# Mutating a nanobody against a periplasmic protein from Pseudomonadota

Target sequence: MNIRTAFALCAIALSAAAAAYAKEIKIDANNTPYSEADAQKLAATAVGMGVKEPISLNGGSGSITVSGSSATQCVFKVGNGGALQIQGLNCK

Starting nanobody, numbered sequentially along the chain: QVQLQESGGGLVQAGGSLRLSCAASGRTFSISDIGWFRQAPGKEREFVAAINWSSGSTNYADSVKGRFTISRDNAKNTVYLQMNSLKPEDTAVYYCAAETGSSSGILYEYWGQGTQVTVSS

Predicted structure:
């Protein structure tokens, strides 16, 4: 009996599972023109401020509203250019 | 890509001091800013202090100026929040957060799990 192969990596698998769930924010809706990378930054900031997944990004004139399953919403003020330029944030 | 772990929270009497630590790991060379936020029960999370990784420039909320000091230890990839003259109003869960890439001072993408600070009167 090979005890080296019999010892399961269950503890390592549990550690990998914990690390795996920490990376990407679930975004169900995004009507903004920004890249997925920028959308993830906006979502991650909003989640840190109390917005709960799944996330919706709703673009308006000069603003992005980030909302989810909780009551908290965050509104980012943005510049007029094609690139994301954050000018302010208000969460309530 | 960046992981943050807070420590140093606890129970302290009003007028006392605590030092919080935020240990960063992963792609720490990409960090542009580290900030501290706090959230009391039933209240919104609020900004406390931030430090720019490269310049060392600091910024504080008005409610903590003169009492709290943020600092960085480059060798340990750790940011500290020294909290002096603590008040019951400082009772909250304290979170560290990191911005990577360009510094906006607003987009904090990575967050720790928080450490409880309780200030008794």
């Amino acid at each position: 009996m090979n005890i080296r192969t019999a010892f399961a990596l269950c503890a390592i698998a549990l550690s990998a599972a914990a690390a795996a769930y920490a990376k990407e924010i679930k975004i169900d809706a995004n009507n903004t023109p920004y890249s997925e990378a920028d959308a993830q930054k906006l979502a991650a900031t909003a989640v840190g401020m109390g917005v709960k997944e799944p996330i919706s990004l709703n673009g308006g004139s000069g603003s992005i509203t980030v909302s989810g399953s909780s009551a908290t919403q965050c509104v980012f003020k943005v510049g007029n250019g094609g690139a994301l330029q954050i000018q302010g944030l208000n969460c309530k | 890509q960046v992981q943050l772990q807070e420590s140093g929270g606890g129970l302290v009497q009003a007028g006392g001091s605590l030092r919080l630590s935020c240990a960063a790991s992963g792609r720490t060379f990409s960090i542009s800013d580290i900030g501290w936020f706090r959230q009391a029960p039933g209240k919104e999370r609020e900004f406390v202090a931030a430090i720019n990784w490269s310049s060392g420039s600091t910024n504080y909320a008005d409610s903590v100026k003169g009492r709290f000091t943020i600092s960085r230890d480059n060798a340990k990839n750790t940011v500290y929040l020294q909290m002096n003259s603590l008040k019951p109003e400082d009772t909250a869960v304290y979170y560290c957060a990191a911005e990577t890439g360009s510094s906006s001072g607003i987009l904090y993408e990575y967050w720790g799990q928080g450490t409880q600070v309780t200030v008794s009167s």

All structures and binding effects here are computed rather than measured, and they may be mistaken.

## Trial 1: glutamate 109 to proline

Changing glutamate 109 to proline in the nanobody's CDR3 loop was computed to be strongly unfavorable. Glu109 had rested against Lys41 in a target helix, whereas the mutant could not be placed reliably on the target. Proline removes a negative charge and restricts the backbone, and either effect may have mattered. The starting design remained the baseline, the best design so far.

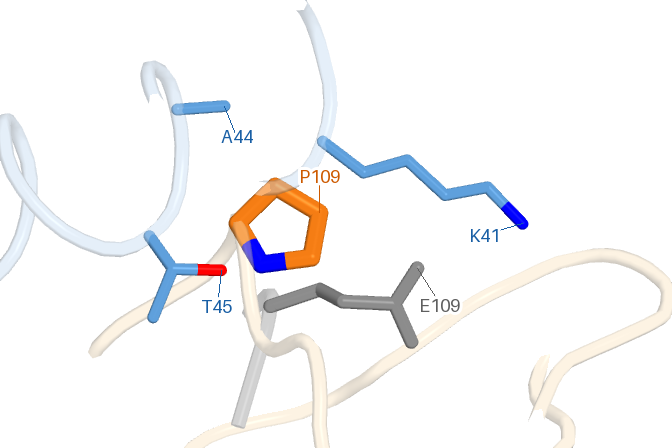
Glutamate 109 to proline near target Lys41, Ala44 and Thr45, with the old side chain gray, the new one orange and target residues blue. Throughout, dashed lines are the polar contacts of just the one model drawn; the text counts only contacts that most of the models share.

## Trial 2: leucine 107 to glutamate, tyrosine 108 to arginine, glutamate 109 to methionine

These CDR3 mutations were together computed to be highly unfavorable and were discarded. Leu107 had packed against target Phe76 and Ile86, the Tyr108 backbone had hydrogen-bonded to target Thr45, and Glu109 had met target Lys41. No dependable binding geometry remained. A charge beside hydrophobic residues is often costly, but Glu107 was not tested alone.

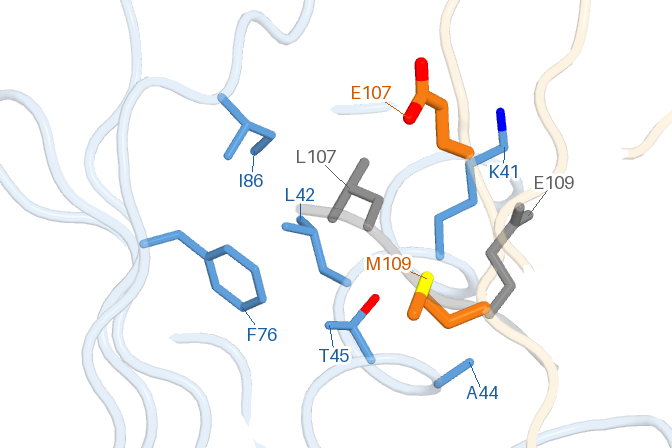
Leucine 107 to glutamate and glutamate 109 to methionine, overlaid on the earlier pose near target Lys41, Phe76 and Ile86.

## Trial 3: serine 104 to methionine, isoleucine 106 to tryptophan, glutamate 109 to proline

This CDR3 combination was computed to be favorable and became the baseline. Ser104 had made no consistent contact, but Met104 packed against target Asp38 and Leu84 and formed a backbone-to-backbone hydrogen bond with target Ile86. Trp106 kept isoleucine's contacts with target Ile86, Gly88 and Leu89 and added Gln87. Pro109 only grazed the helix.

Elsewhere, the nanobody's Glu99 gained a salt bridge to target Lys41, while the backbones of its Thr100 and Ser103 gained hydrogen bonds to target Lys41 and Gln85, respectively. The larger side chains probably helped seat the loop, although their contributions could not be separated. Proline 109, harmful alone, was tolerated in this company.

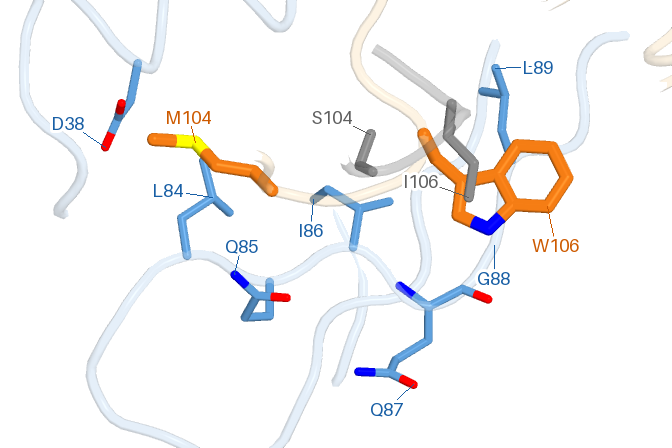
Isoleucine 106 to tryptophan and serine 104 to methionine, with target Asp38 and Leu84 through Leu89.

## Trial 4: serine 103 to aspartate, glycine 105 to threonine, tyrosine 108 to phenylalanine

The computed effect of these mutations was very unfavorable, leaving the baseline unchanged. The backbones of Ser103 and Tyr108 had bonded to target Gln85 and Thr45, and Gly105 had brushed target Ile86. The mutant had no credible placement. Replacing glycine can strain a loop, but the added charge or the lost tyrosine hydroxyl could also have been responsible.

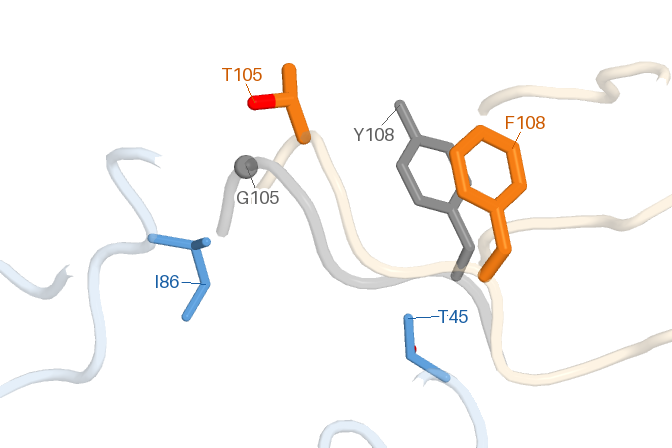
Tyrosine 108 to phenylalanine and glycine 105 to threonine, with target Thr45 and Ile86.

## Trial 5: glycine 105 to glutamine, leucine 107 to methionine, proline 109 to isoleucine

This set was computed to be markedly unfavorable and was dropped. In the baseline, Leu107 lay against target Lys41, Leu42, Phe76 and Ile86, while Gly105 and Pro109 made only glancing contacts. The mutant's position was uncertain. Exchanging both glycine and proline may have altered the loop's shape, though no single cause was isolated.

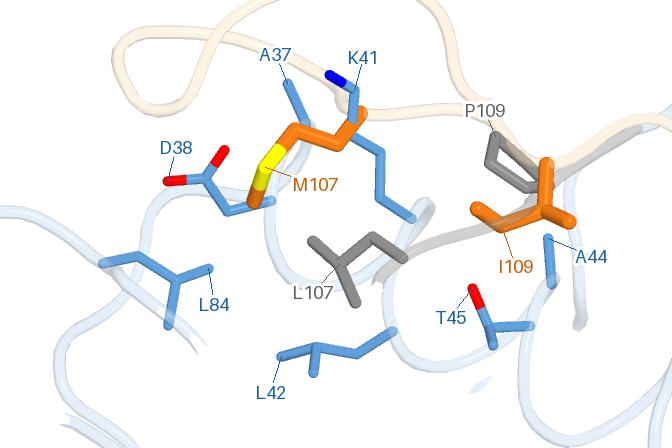
Leucine 107 to methionine and proline 109 to isoleucine, overlaid on the earlier pose near target Lys41, Leu42 and Thr45.

## Trial 6: serine 103 to asparagine

Asparagine at position 103 was computed to be strongly unfavorable, so serine stayed. The backbone hydrogen bond to target Gln85 gave way to a faint contact with target Leu84. The nanobody's Glu99 and Thr100 also lost their bonds to target Lys41, and its Met104 left target Asp38. The larger side chain apparently disturbed the surrounding loop.

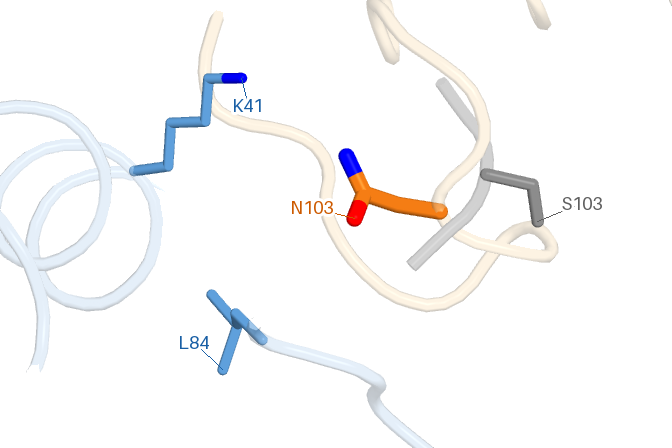
Serine 103 to asparagine, with target Lys41 and Leu84.

## Trial 7: leucine 107 to valine

Shortening leucine 107 to valine was computed to be favorable, and the mutation entered the baseline. Val107 still packed against target Lys41 and Ile86 but no longer reached Leu42 or Phe76. Meanwhile, the nanobody's Met104 gained contact with target Lys41. The smaller hydrophobic residue may have let its neighbors settle better, showing that a residue can touch less of the target and still improve a design.

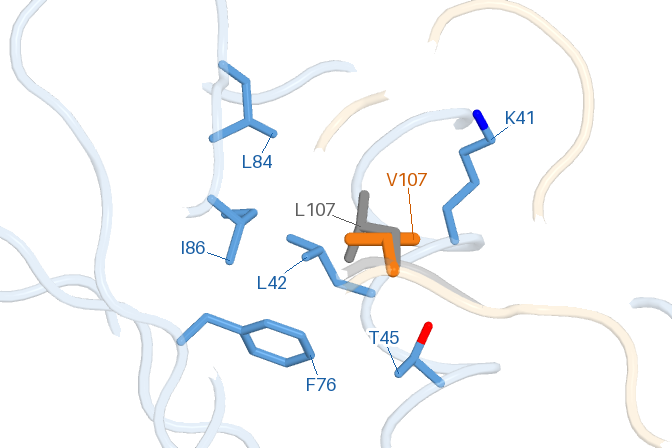
Leucine 107 to valine, with target Lys41, Leu42, Phe76 and Ile86.

## Trial 8: serine 102 to arginine

The change from serine 102 to arginine in CDR3 was computed to be favorable and was carried forward. Arg102 retained serine's backbone hydrogen bond to target Lys41, adding a salt bridge to target Asp38 and a hydrogen bond to the backbone of target Leu84. Its long, positively charged side chain thus linked a helix and a loop of the target, a likely source of the gain.

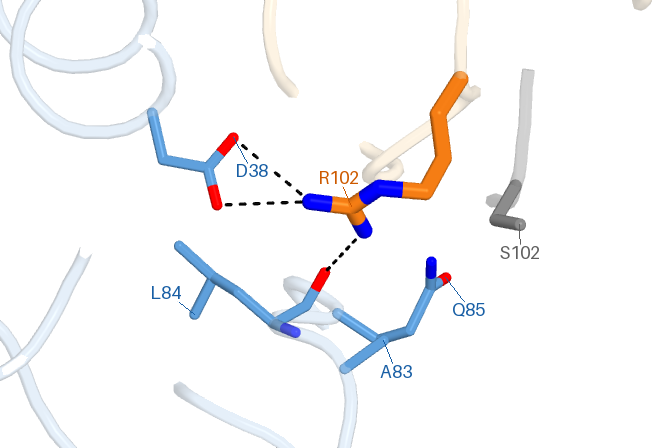
Serine 102 to arginine, with target Asp38, Ala83, Leu84 and Gln85.

## Trial 9: arginine 102 to leucine

Leucine here was computed to be highly unfavorable, and the baseline kept arginine. Its side chain could not reproduce arginine's bonds to target Asp38 and Leu84, and no reliable complex emerged. Serine had lacked those bonds too, so hydrophobic bulk at this polar site may have added a penalty of its own.

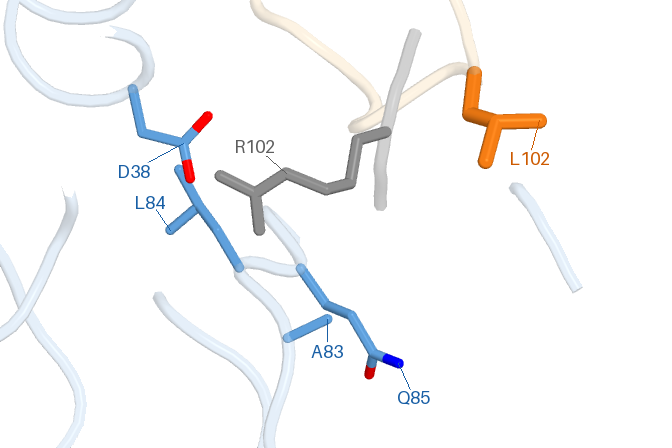
Arginine 102 to leucine, with target Asp38, Ala83, Leu84 and Gln85.

## Trial 10: glycine 101 to lysine, glycine 105 to asparagine, tyrosine 108 to histidine

Together, these mutations were computed to be very unfavorable and were set aside. Gly101 had no regular target partner, Gly105 skimmed target Gln85 and Ile86, and the Tyr108 backbone bonded to target Thr45. The mutant could not be positioned with confidence. The glycines may have permitted turns in CDR3, but their loss could not be separated from that of tyrosine.

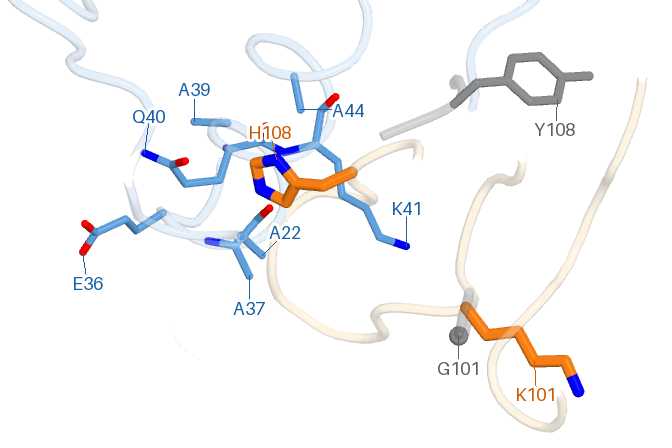
Tyrosine 108 to histidine and glycine 101 to lysine, overlaid on the earlier pose near target Gln40, Lys41 and Ala44.

## Trial 11: glutamate 99 to tyrosine

Replacing glutamate 99 of CDR3 with tyrosine was computed to be strongly unfavorable, so glutamate was retained. A neutral ring could not preserve the salt bridge to target Lys41, and the binding geometry became uncertain. The lost charge pairing was a plausible cause, perhaps compounded by the added bulk.

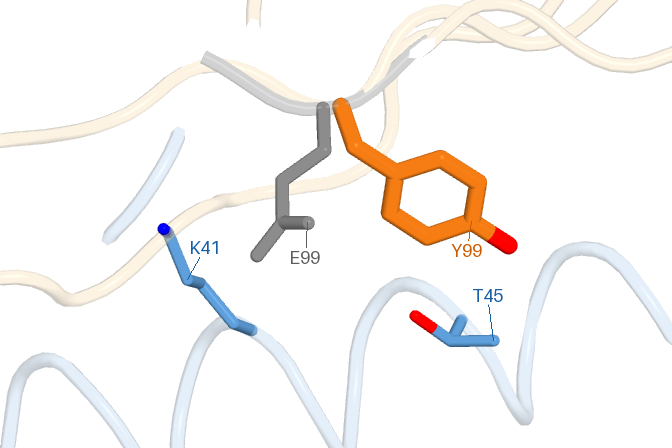
Glutamate 99 to tyrosine, overlaid on the earlier pose with target Lys41 and Thr45.

## Trial 12: methionine 104 to aspartate

Aspartate at position 104 had a large, unfavorable computed effect and was not kept. Met104 had packed against target Asp38, Lys41, Leu42 and Leu84 and bonded through its backbone to Ile86. Asp104 held no lasting contact, and the nanobody shifted. Its Thr100, Ser103 and Trp106 lost hydrogen bonds to target Lys41, Gln85 and Gln87, respectively. A short, negative side chain probably suited neither the leucines nor the nearby Asp38.

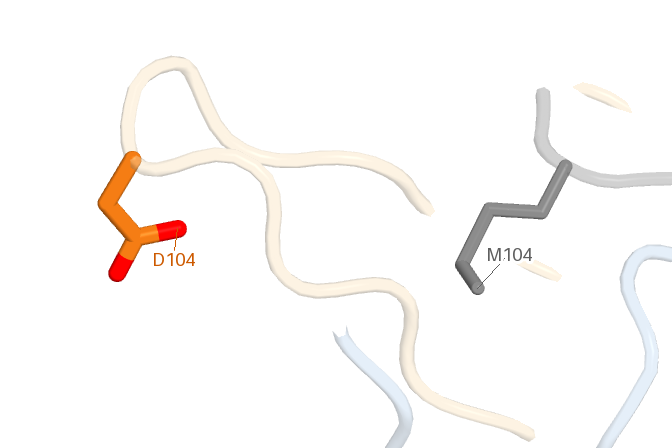
Methionine 104 to aspartate, with the old binder overlaid on the new pose and no target residue close enough to draw.

## Trial 13: serine 103 to lysine, tryptophan 106 to tyrosine, tyrosine 108 to histidine

The baseline stood after this combination was computed to be markedly unfavorable. Trp106 had covered target Ile86 through Leu89 and hydrogen-bonded to the Gln87 backbone, while Ser103 and Tyr108 had bonded to target Gln85 and Thr45. The mutant lacked a trustworthy placement. Tyrosine's smaller ring might cover that surface less well, but its effect was not isolated.

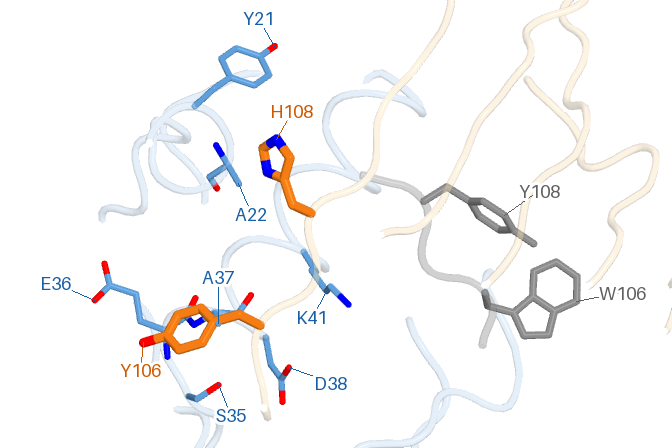
Tryptophan 106 to tyrosine and tyrosine 108 to histidine, overlaid on the earlier pose near target Tyr21, Asp38 and Lys41.

## Trial 14: methionine 104 to serine

Restoring the original serine at position 104 was computed to be highly unfavorable, so methionine stayed. Ser104 made only a weak contact with target Ile86. The nanobody's Arg102 lost its bonds to target Asp38 and Lys41, and its Ser103 lost the bond to target Gln85. Methionine's packing therefore seemed to support the neighboring polar contacts.

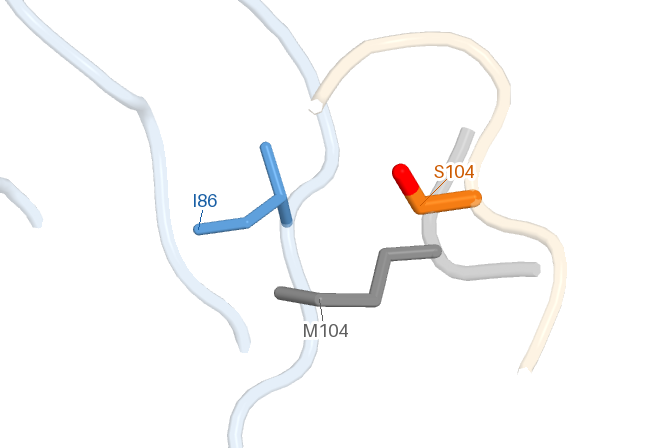
Methionine 104 to serine beside target Ile86, with the old binder overlaid on the new pose.

## Trial 15: methionine 104 to glutamine

Glutamine at the same position was computed to be very unfavorable and was discarded. Gln104 kept the backbone bond to target Ile86 and hydrogen-bonded to target Asp38, but methionine's packing was gone, as were the bonds from the nanobody's Arg102 to target Asp38 and Lys41. Because glutamine is similar in length to methionine, the site appeared to need hydrophobic character as well as reach.

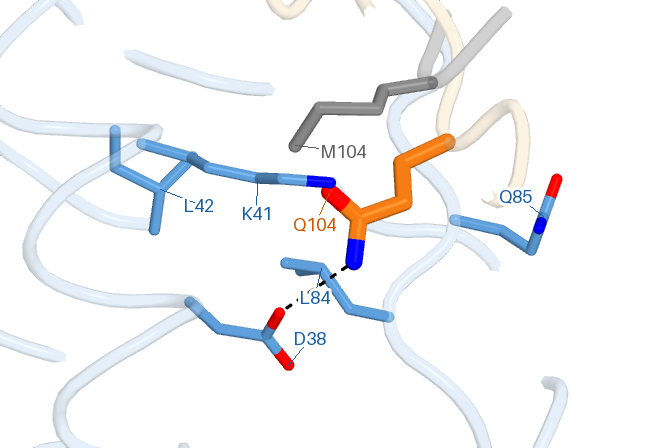
Methionine 104 to glutamine, with target Asp38, Lys41, Leu42, Leu84 and Gln85.

## Trial 16: tyrosine 108 to histidine

On its own, tyrosine 108 to histidine was computed to be strongly unfavorable, and tyrosine remained. No convincing complex was obtained. The contacts did not explain this, since Tyr108 had bonded to target Thr45 through backbone atoms that histidine shares. This mutation alone might have accounted for the outcomes of trials 10 and 13.

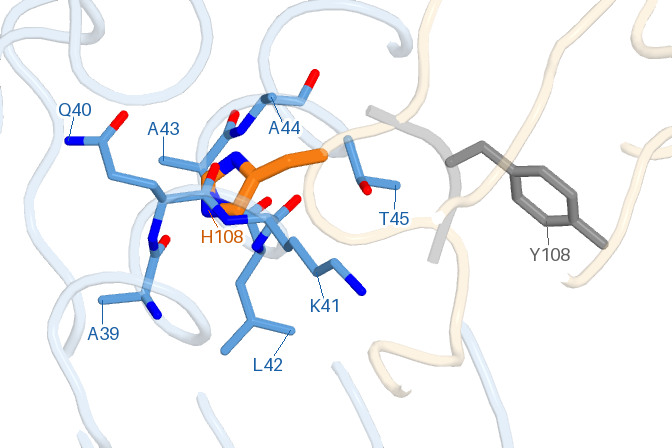
Tyrosine 108 to histidine, overlaid on the earlier pose near target Lys41, Ala44 and Thr45.

## Trial 17: arginine 102 to phenylalanine

With phenylalanine at position 102, the computed effect was severely unfavorable, and the baseline was unchanged. The ring could replace neither the salt bridge to target Asp38 nor the hydrogen bond to target Leu84, and the nanobody's placement became unreliable. As with leucine, a bulky nonpolar group seemed ill-suited to this site.

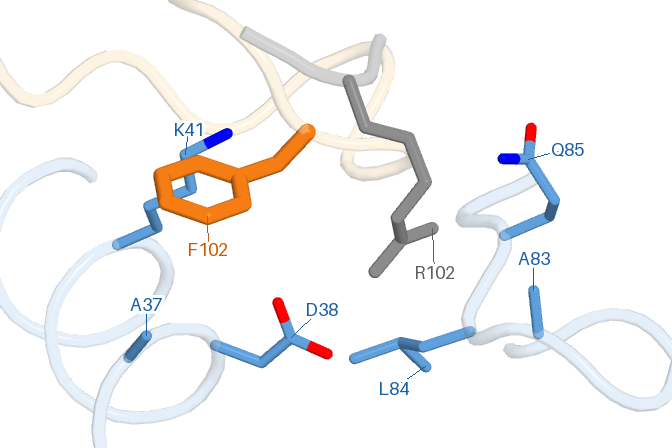
Arginine 102 to phenylalanine, overlaid on the earlier pose near target Asp38, Lys41 and Leu84.

## The final design

The best design came from trial 8 and carried Arg102, Met104, Trp106, Val107 and Pro109. It was computed to be far more favorable than the start, with a confidently predicted interface.

Final sequence: QVQLQESGGGLVQAGGSLRLSCAASGRTFSISDIGWFRQAPGKEREFVAAINWSSGSTNYADSVKGRFTISRDNAKNTVYLQMNSLKPEDTAVYYCAAETGRSMGWVYPYWGQGTQVTVSS

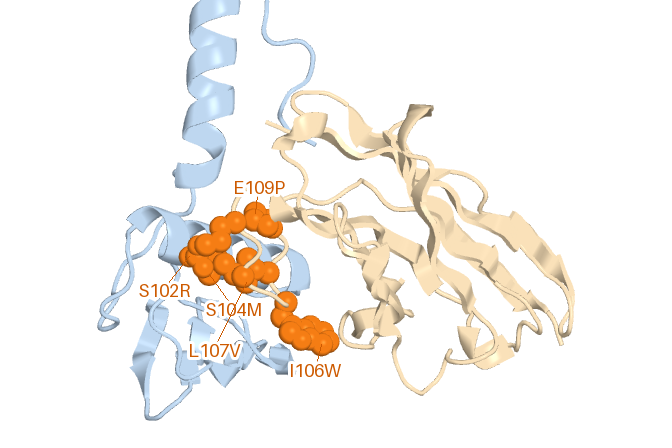
The final complex, with the target pale blue, the nanobody pale orange and side chains that differ from the start shown as orange spheres.

## What the target wants from a binder

The predictions favored a CDR3 that joined the target's helix at Asp38 through Thr45 to its loop and strand at Leu84 through Leu89. The nanobody's Glu99 and Arg102 supplied opposite charges for target Lys41 and Asp38. Position 104 was best served by long, hydrophobic methionine, and position 107 by compact valine. Tryptophan 106 covered the strand, although it was never introduced alone, and proline 109 was tolerated only alongside other mutations. The unchanged framework residues Phe37, Arg45 and Trp111 met target Gly48 or Met49, while Glu44 reached target Thr72 and Lys92.

The predictions disfavored tyrosine at nanobody position 99, hydrophobic bulk at 102, and polar or charged residues at 104. They supported keeping small Ser103, Tyr108 and, more tentatively, the glycines at 101 and 105, which were only changed in combinations. Above all, they favored side chains that added packing or charge pairing while preserving the loop's backbone hydrogen bonds to the target.